# Designing a minibinder against ribosomal silencing factor RsfS

The target was ribosomal silencing factor RsfS from the Bacteroidota/Chlorobiota group.

Target sequence: MAGKKVRSASEMLATIVTEGIFEKKGEDVVTIDLRKMHNAVADFFVVCHAGSRAQVEAIADSVQMEVKKAVGHNVWKKEGFENAEWVLLDYVDVVVHIFQETARKYYRLEDLWADAEIRLCKPAPPAKKKTKKNASAEEV

Starting binder: QEEEEPEAAEEMVEKMMSLVKRLRKADESEEEEVLEEIQELVKEAKKSEGLKDLAKNFRKFLFIARRFIRRRRR

In silico complex, binder last:
């Protein structure tokens, strides 16, 4: 029995969200697992930041595209595009928070759930062609 | 003048964070009181032209706060 993790639908959704964030180079991507709370507002928050308004908007669009592609879900509600300092995408069981870096530091949303399990996400390895070094001295 | 705006905003952020922390641990009777305080804080930020961006960001805190109550009452 290989130790494969069985993920719930909300865990899978949170993972898909992180993939959309990494596609547009979202930074310091964390998940906050809220499921242990009796009256939790969601199963997960996914939090990240970016360096500009334009990048925040690009991440938000990428997340929506990835979720729609992977599981066919449309965002239930979205907030914050007016100034793109803090964009919220509500997928009911997963709520995505995309900040400009200064806003993330200023509002410190994660501190409000410091007692929850917070995990730093790492991007998946690129699924691309081989390295460019395969053409070393062979032709000489 | 503009210097007072950043100090007032910082105080409002600290209060908002305190209120959300209280809401997380509140029982049913406290939840409505805390939500009302959060709503008043958002309203206060909206009154000041120099705090409009703060007020917009505070709507995300209010959005979160309302989910606590909506889920418990149903």
């Amino acid at each position: 029995m290989a130790g494969k993790k069985v993920r719930s639908a909300s865990e899978m959704l949170a993972t898909i969200v992180t993939e959309g964030i990494f596609e547009k180079k979202g930074e310091d991507v964390v998940t906050i697992d809220l499921r242990k709370m009796h009256n939790a507002v969601a199963d997960f928050f996914v939090v990240c930041h970016a360096g500009s308004r334009a990048q925040v908007e690009a991440i938000a669009d990428s997340v929506q595209m990835e979720v729609k592609k992977a599981v066919g879900h449309n965002v239930w509600k979205k907030e914050g595009f007016e100034n793109a300092e803090w964009v919220l995408l509500d997928y009911v069981d997963v709520v995505v928070h995309i900040f400009q870096e200064t806003a993330r530091k200023y509002y410190r949303l994660e501190d409000l759930w410091a007692d929850a399990e917070i995990r730093l996400c790492k991007p998946a390895p690129p699924a691309k062609k081989k390295t460019k070094k395969n053409a070393s001295a062979e032709e000489v | 003048q503009e210097e007072e705006e950043p100090e007032a905003a910082e105080e409002m952020v600290e209060k908002m964070m305190s209120l959300v922390k209280r809401l997380r641990k509140a029982d049913e009777s406290e939840e409505e009181e805390v939500l009302e305080e959060i709503q008043e804080l958002v309203k206060e930020a909206k009154k000041s032209e120099g705090l409009k961006d703060l007020a917009k960001n505070f709507r995300k805190f209010l959005f979160i706060a309302r989910r606590f109550i909506r889920r418990r009452r149903r």

None of these binders was made or tested, and all structures and binding outcomes are computed predictions.

## Round 1: P6Y and R67V

P6Y with R67V ranked far worse than the starting design, which remained the template. Binder Arg67 had formed a salt bridge with target Asp90 and hydrogen bonds to the backbone of Val41 and Val92. Valine kept only the packing against Val41, while binder Tyr6 found no steady contact. The lost polar interactions probably mattered most, even though binder Arg70 took up a bridge to Asp90.

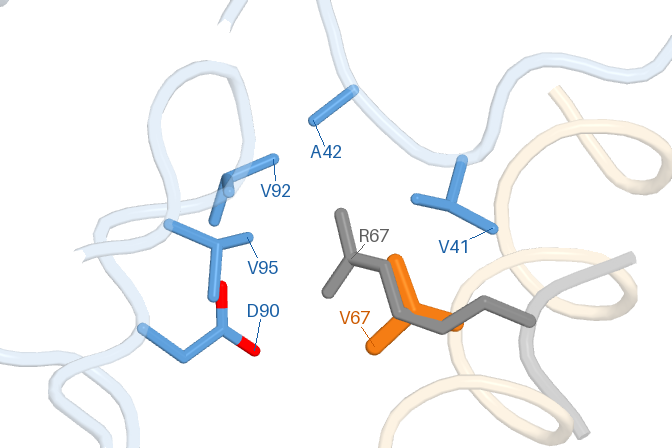
R67V, with the old side chain in gray, the new one in orange, and target Val41, Asp90 and Val92 in blue. The close-ups each come from a single predicted structure, whose polar contacts are dashed; the text goes by what most predictions agree on, which may be fewer bonds.

## Round 2: R24D and K60R

Predicted binding was reduced by R24D and K60R. Binder Arg24 had lain against target Trp113, bonded to the Leu112 backbone and paired with Asp115. The short, acidic aspartate gave these up for a backbone hydrogen bond to target Asn39. Binder Arg60 kept the lysine's contacts and added a salt bridge to target Glu79, making R24D the likelier cause.

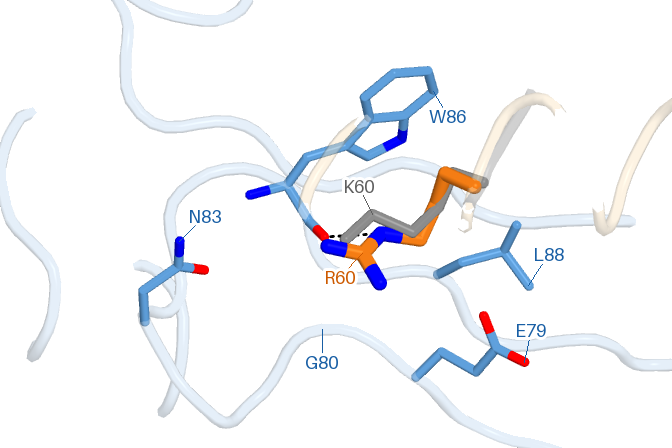
K60R beside target Glu79, Trp86 and Leu88.

## Round 3: R24A and F63Y

R24A and F63Y brought a large predicted loss. Binder Tyr63 preserved the ring's packing against target Lys77, Leu88 and Asp90, and gained a hydrogen bond to Asp90. Binder Ala24, however, lost the arginine's hold on target Leu112, Trp113 and Asp115, which again pointed to position 24.

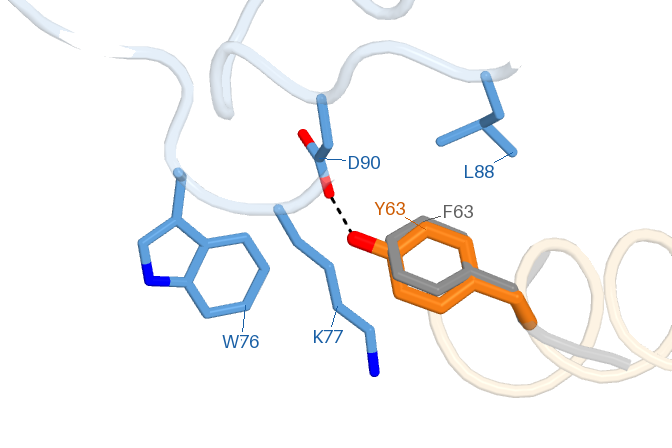
F63Y among target Lys77, Leu88 and Asp90.

## Round 4: K56E and F68Y

The variant with K56E and F68Y outperformed the template in silico and replaced it. Binder Tyr68 stayed against target Val41, reached Asn39 and hydrogen-bonded to Trp113, suggesting that a hydroxyl suited this partly polar patch. Binder Glu56 rested against target Asn83 but turned a salt bridge with Glu82 into a close pair of like charges. The tyrosine looked more favorable chemically, though neither change was tried alone.

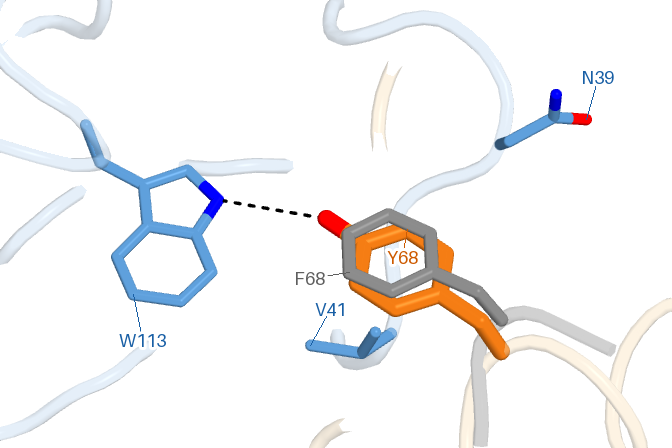
F68Y with target Asn39, Val41 and Trp113.

## Round 5: K60T and I64L

K60T and I64L were predicted to impair binding severely. Binder Thr60 still met target Trp86 and Leu88, but lacked the lysine's contact with Glu79 and its bond to the Trp86 backbone. At binder position 64, leucine left target Trp113 for Trp86, Leu88 and His97. Either the shorter reach or the shifted packing could have been responsible.

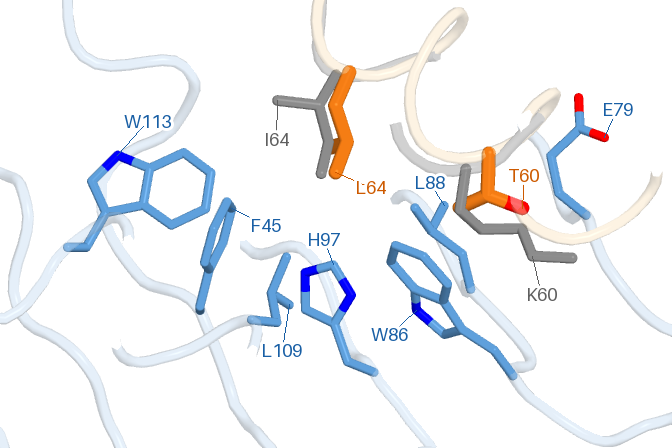
I64L and K60T near target Glu79, Trp86, Leu88, His97 and Trp113.

## Round 6: R24K and F61W

Combining R24K with F61W gave a much worse ranking. Binder Lys24 reproduced the arginine's contacts. The larger ring of binder Trp61 gained target Leu109 and Trp113 but lost Tyr107, so tryptophan may have fitted this hydrophobic site less well than phenylalanine. A cost from the lysine could not be excluded.

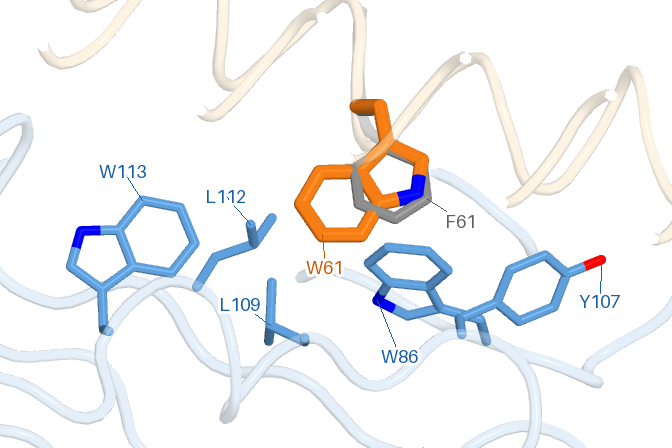
F61W among target Trp86, Tyr107, Leu109, Leu112 and Trp113.

## Round 7: N57Y and R59M

With N57Y and R59M, predicted binding fell sharply. The variant could not be placed reliably on the target, leaving its contacts unknown. In the template, binder Asn57 hydrogen-bonded to target Glu85 and Tyr107, and binder Arg59 paired with target Glu79. A bulky ring and an uncharged methionine plausibly disrupted that arrangement.

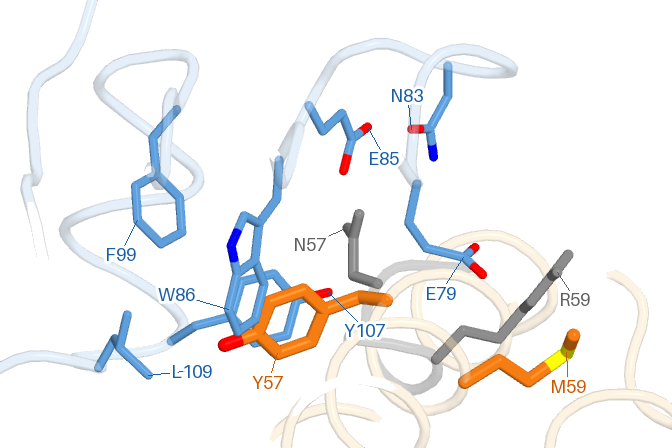
N57Y and R59M laid onto the earlier design's pose, near target Glu79, Glu85, Trp86 and Tyr107.

## Round 8: V13A and I64V

V13A with I64V underperformed by a wide margin in silico. Binder Ala13 retained target Tyr106 but no longer reached Tyr107. Binder Val64 touched target Val41 and Trp113, while the bond from binder Tyr68 to Trp113 disappeared. Both changes trimmed hydrophobic side chains, which probably loosened the fit.

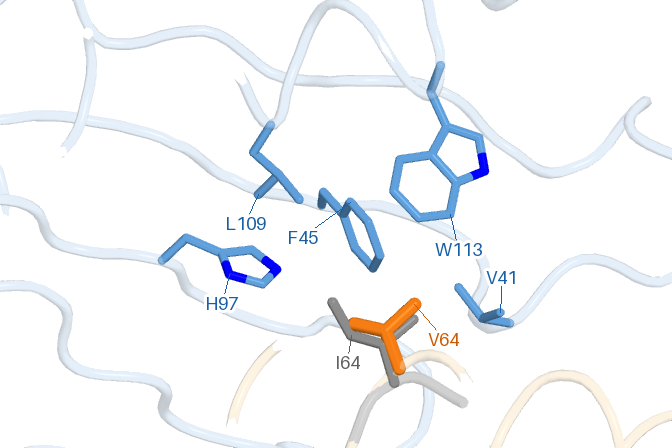
I64V facing target Val41, His97 and Trp113.

## Round 9: D53T and Y68M

D53T and Y68M left predicted binding essentially unchanged, and neither was kept. Binder Thr53 lost a hydrogen bond to target Asn83 but removed a negative charge beside Glu85. Binder Met68 only grazed the tyrosine's former partners. New interactions, including a salt bridge from binder Arg71 to target Asp93, may have offset the losses.

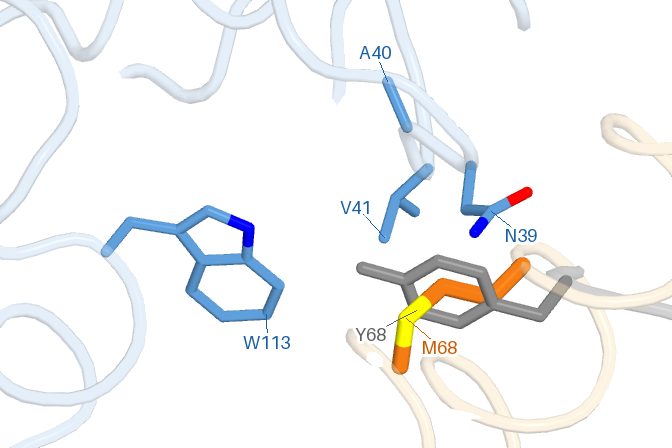
Y68M near target Asn39, Val41 and Trp113.

## Round 10: E10R and L54K

The E10R and L54K variant ranked worse. Binder position 10 lost its backbone hydrogen bond to target Tyr106, and binder Lys54 merely brushed target Tyr107, where leucine had packed. A charged side chain was probably a poorer cover for that ring, although either change could have contributed.

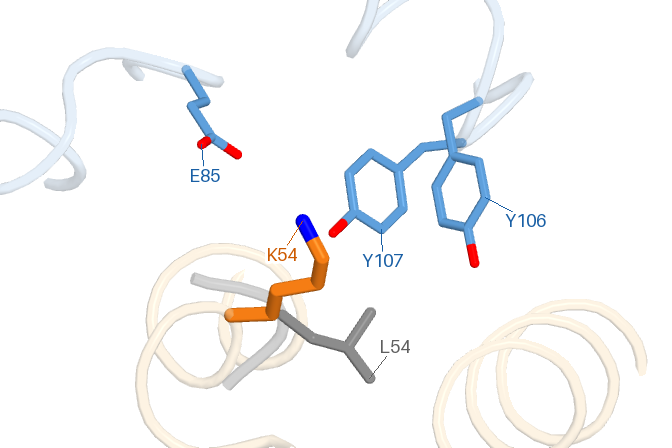
L54K beside target Glu85, Tyr106 and Tyr107.

## Round 11: K21E and I64L

A predicted loss followed K21E and I64L. Binder Glu21 gave up most of the lysine's contact with target Leu112. Binder Leu64 again left target Trp113, this time for Phe45 and His97, suggesting that side-chain shape mattered here as well as hydrophobicity.

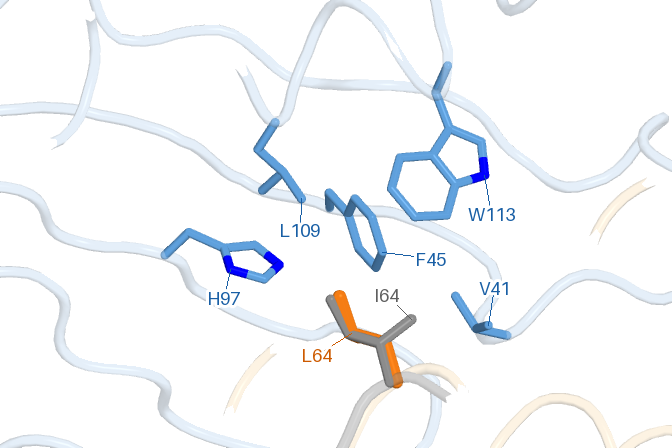
I64L with target Phe45, His97 and Trp113.

## Round 12: F63Y and R67K

F63Y and R67K produced a predicted gain and joined K56E and F68Y in the template. Binder Tyr63 added a hydrogen bond to target Asp90. Binder Lys67 kept the salt bridge to that aspartate and the bond to the target's Val92 backbone, and also lay against Val95. Binder Arg71 gained a bridge to target Asp93, while binder Tyr68 lost its bond to target Trp113.

Offering Asp90 both a hydroxyl and a positive charge may have helped, but neither change was isolated. The result also suggested that R24A had driven the loss in round 3.

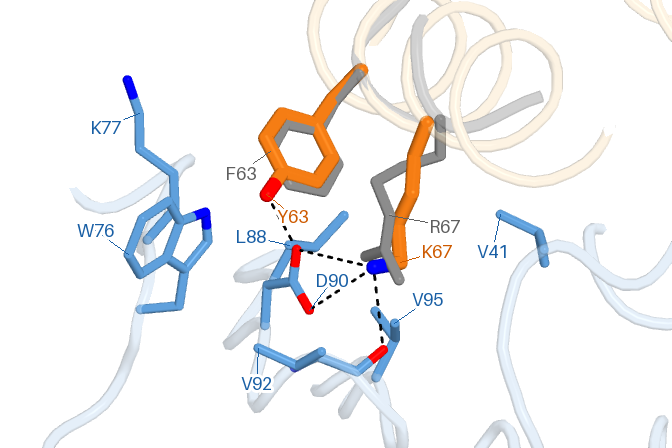
R67K and F63Y around target Lys77, Asp90, Val92 and Val95.

## Round 13: V13L and K60T

V13L with K60T ranked about level with the new template, which was retained. Binder Leu13 covered target Tyr106 and Tyr107 as valine had. Binder Thr60 lost target Glu79, Gly80 and the Trp86 backbone bond, but binder Tyr63 and Ile64 spread onto nearby surface. This tolerance pointed to I64L as the greater problem in round 5.

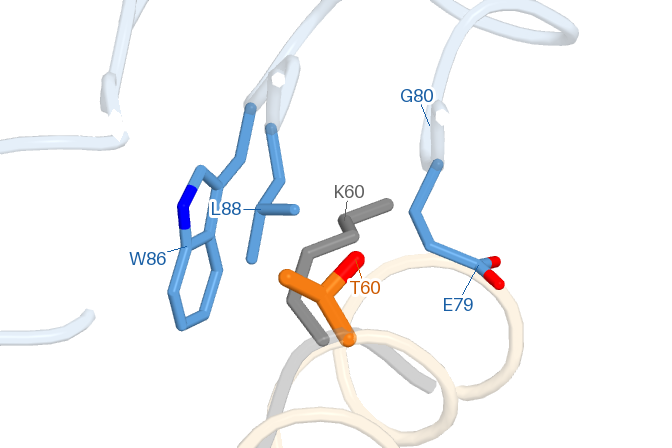
K60T near target Glu79, Gly80, Trp86 and Leu88.

## Round 14: F61Y and Y63K

Predicted binding was greatly reduced by F61Y and Y63K. Binder Lys63 paired with target Asp90 but sat close to the positive Lys77, against which the ring had rested. Binder Tyr61 kept its packing and bonded to the target's Tyr107 backbone. Charge repulsion, or the cost of burying a hydroxyl, may have outweighed the new bonds.

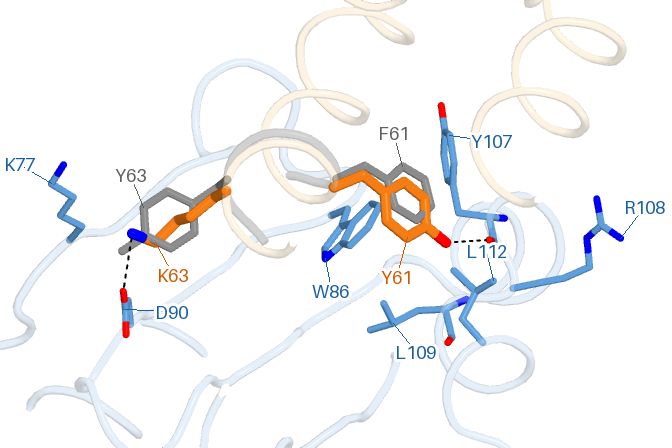
F61Y and Y63K with target Lys77, Trp86, Asp90 and Tyr107.

## Round 15: N57I and R71Y

N57I and R71Y together ranked far below the template. Binder Ile57 stayed against target Trp86 and Tyr107 but could not hydrogen-bond to Glu85 or Tyr107. Binder Tyr71 kept only target Val41, losing Ala42, the Val92 backbone bond and the bridges to Asp43 and Asp93. Packing apparently did not make up for the missing polar interactions.

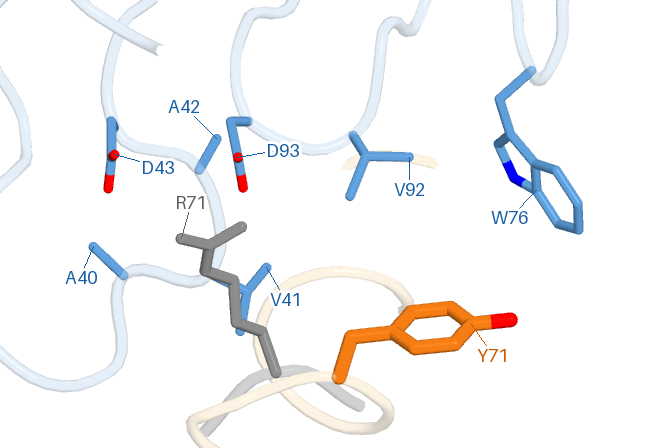
R71Y beside target Val41, Asp43 and Asp93.

## Round 16: E37Q and R71K

E37Q and R71K made little difference in silico and were not carried forward. Binder position 37 had no steady target contact before or after. Binder Lys71 lay against target Ala40 and Val41 without the arginine's salt bridges. Those bridges therefore seemed dispensable, shifting suspicion in round 15 toward N57I or the tyrosine itself.

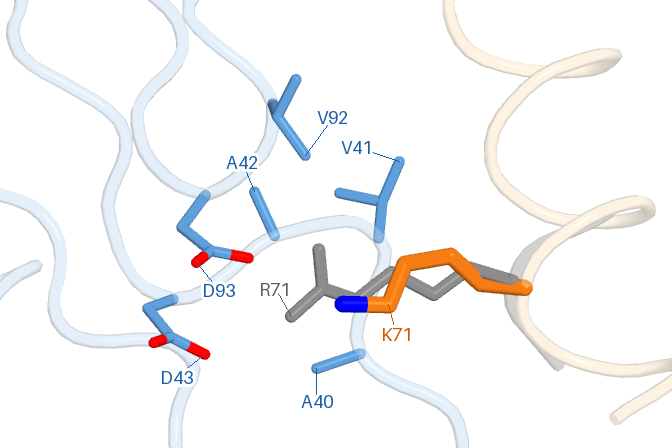
R71K near target Ala40, Val41, Asp43 and Asp93.

## Round 17: V13L and N57R

Pairing V13L with N57R led to a large predicted loss. Binder Leu13 kept its partners and had been tolerated in round 13, which implicated N57R. Binder Arg57 paired with target Glu85 and bonded to Tyr107 but lost Trp86, while binder Asp53, Glu56 and Phe58 all lost packing. Arginine was probably too long for the site.

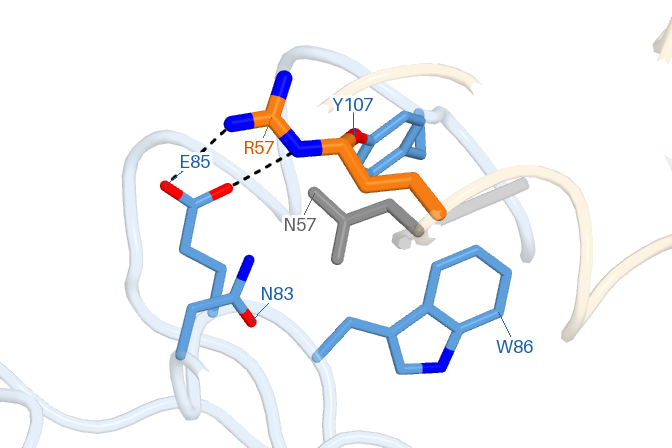
N57R among target Glu85, Trp86 and Tyr107.

## Round 18: E56K and Y63M

E56K and Y63M were predicted to impair binding. The restored binder Lys56 only skimmed target Glu82 and Asn83, without recovering its original salt bridge. Binder Met63 touched target Lys77 and Glu79 but lost Leu88 and Asp90, consistent with a preference for tyrosine's ring and hydroxyl.

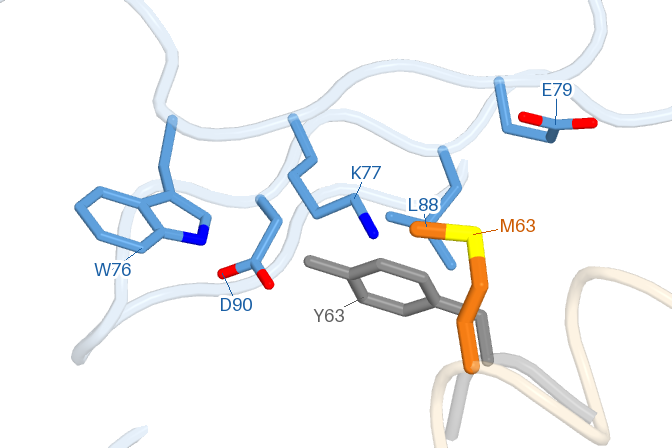
Y63M with target Lys77, Glu79, Leu88 and Asp90.

## Round 19: Y63W and I64A

Y63W with I64A underperformed heavily in silico. Binder Trp63 still hydrogen-bonded to target Asp90 but packed only against Lys77. Binder Ala64 no longer reached target His97 or Trp113, probably leaving a gap in the hydrophobic interface.

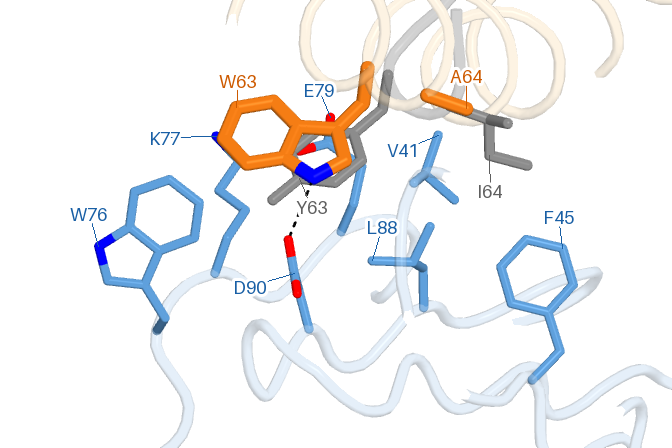
Y63W and I64A near target Val41, Lys77, Leu88 and Asp90.

## The final design

The round 12 template, carrying K56E, F63Y, R67K and F68Y, was the best overall. It ranked far better than the start, and its interface was predicted with confidence.

Final binder: QEEEEPEAAEEMVEKMMSLVKRLRKADESEEEEVLEEIQELVKEAKKSEGLKDLAENFRKFLYIARKYIRRRRR

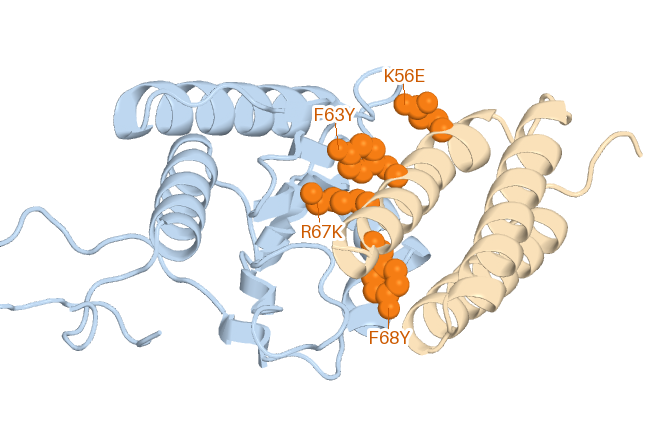
The final complex, with the target in pale blue, the binder in pale orange and the side chains that differ from the start as orange spheres.

## What RsfS wants from a binder

Because changes came in pairs, preferences at single positions were inferred. The predictions favored a closely fitted hydrophobic center, with binder Phe61 against target Trp86, Tyr107 and Leu112, and binder Ile64 against target His97 and Trp113. Alongside it, they favored binder Leu54 and valine or leucine at position 13 to cover target Tyr107.

Around that center, they favored a small polar Asn57 on the binder for target Glu85 and Tyr107, and a long positive side chain at position 24 for target Trp113 and Asp115. Binder Tyr63 and Lys67 together served target Asp90 best. Binder Glu56 and Tyr68 were a favorable pair, although position 68, like 53, 60 and 71, tolerated some substitution.

The predictions argued against shrinking or reshaping binder Ile64, enlarging Phe61, replacing Asn57 with a bulky or nonpolar residue, putting short side chains at 24 or 67, and placing lysine at 54 or 63.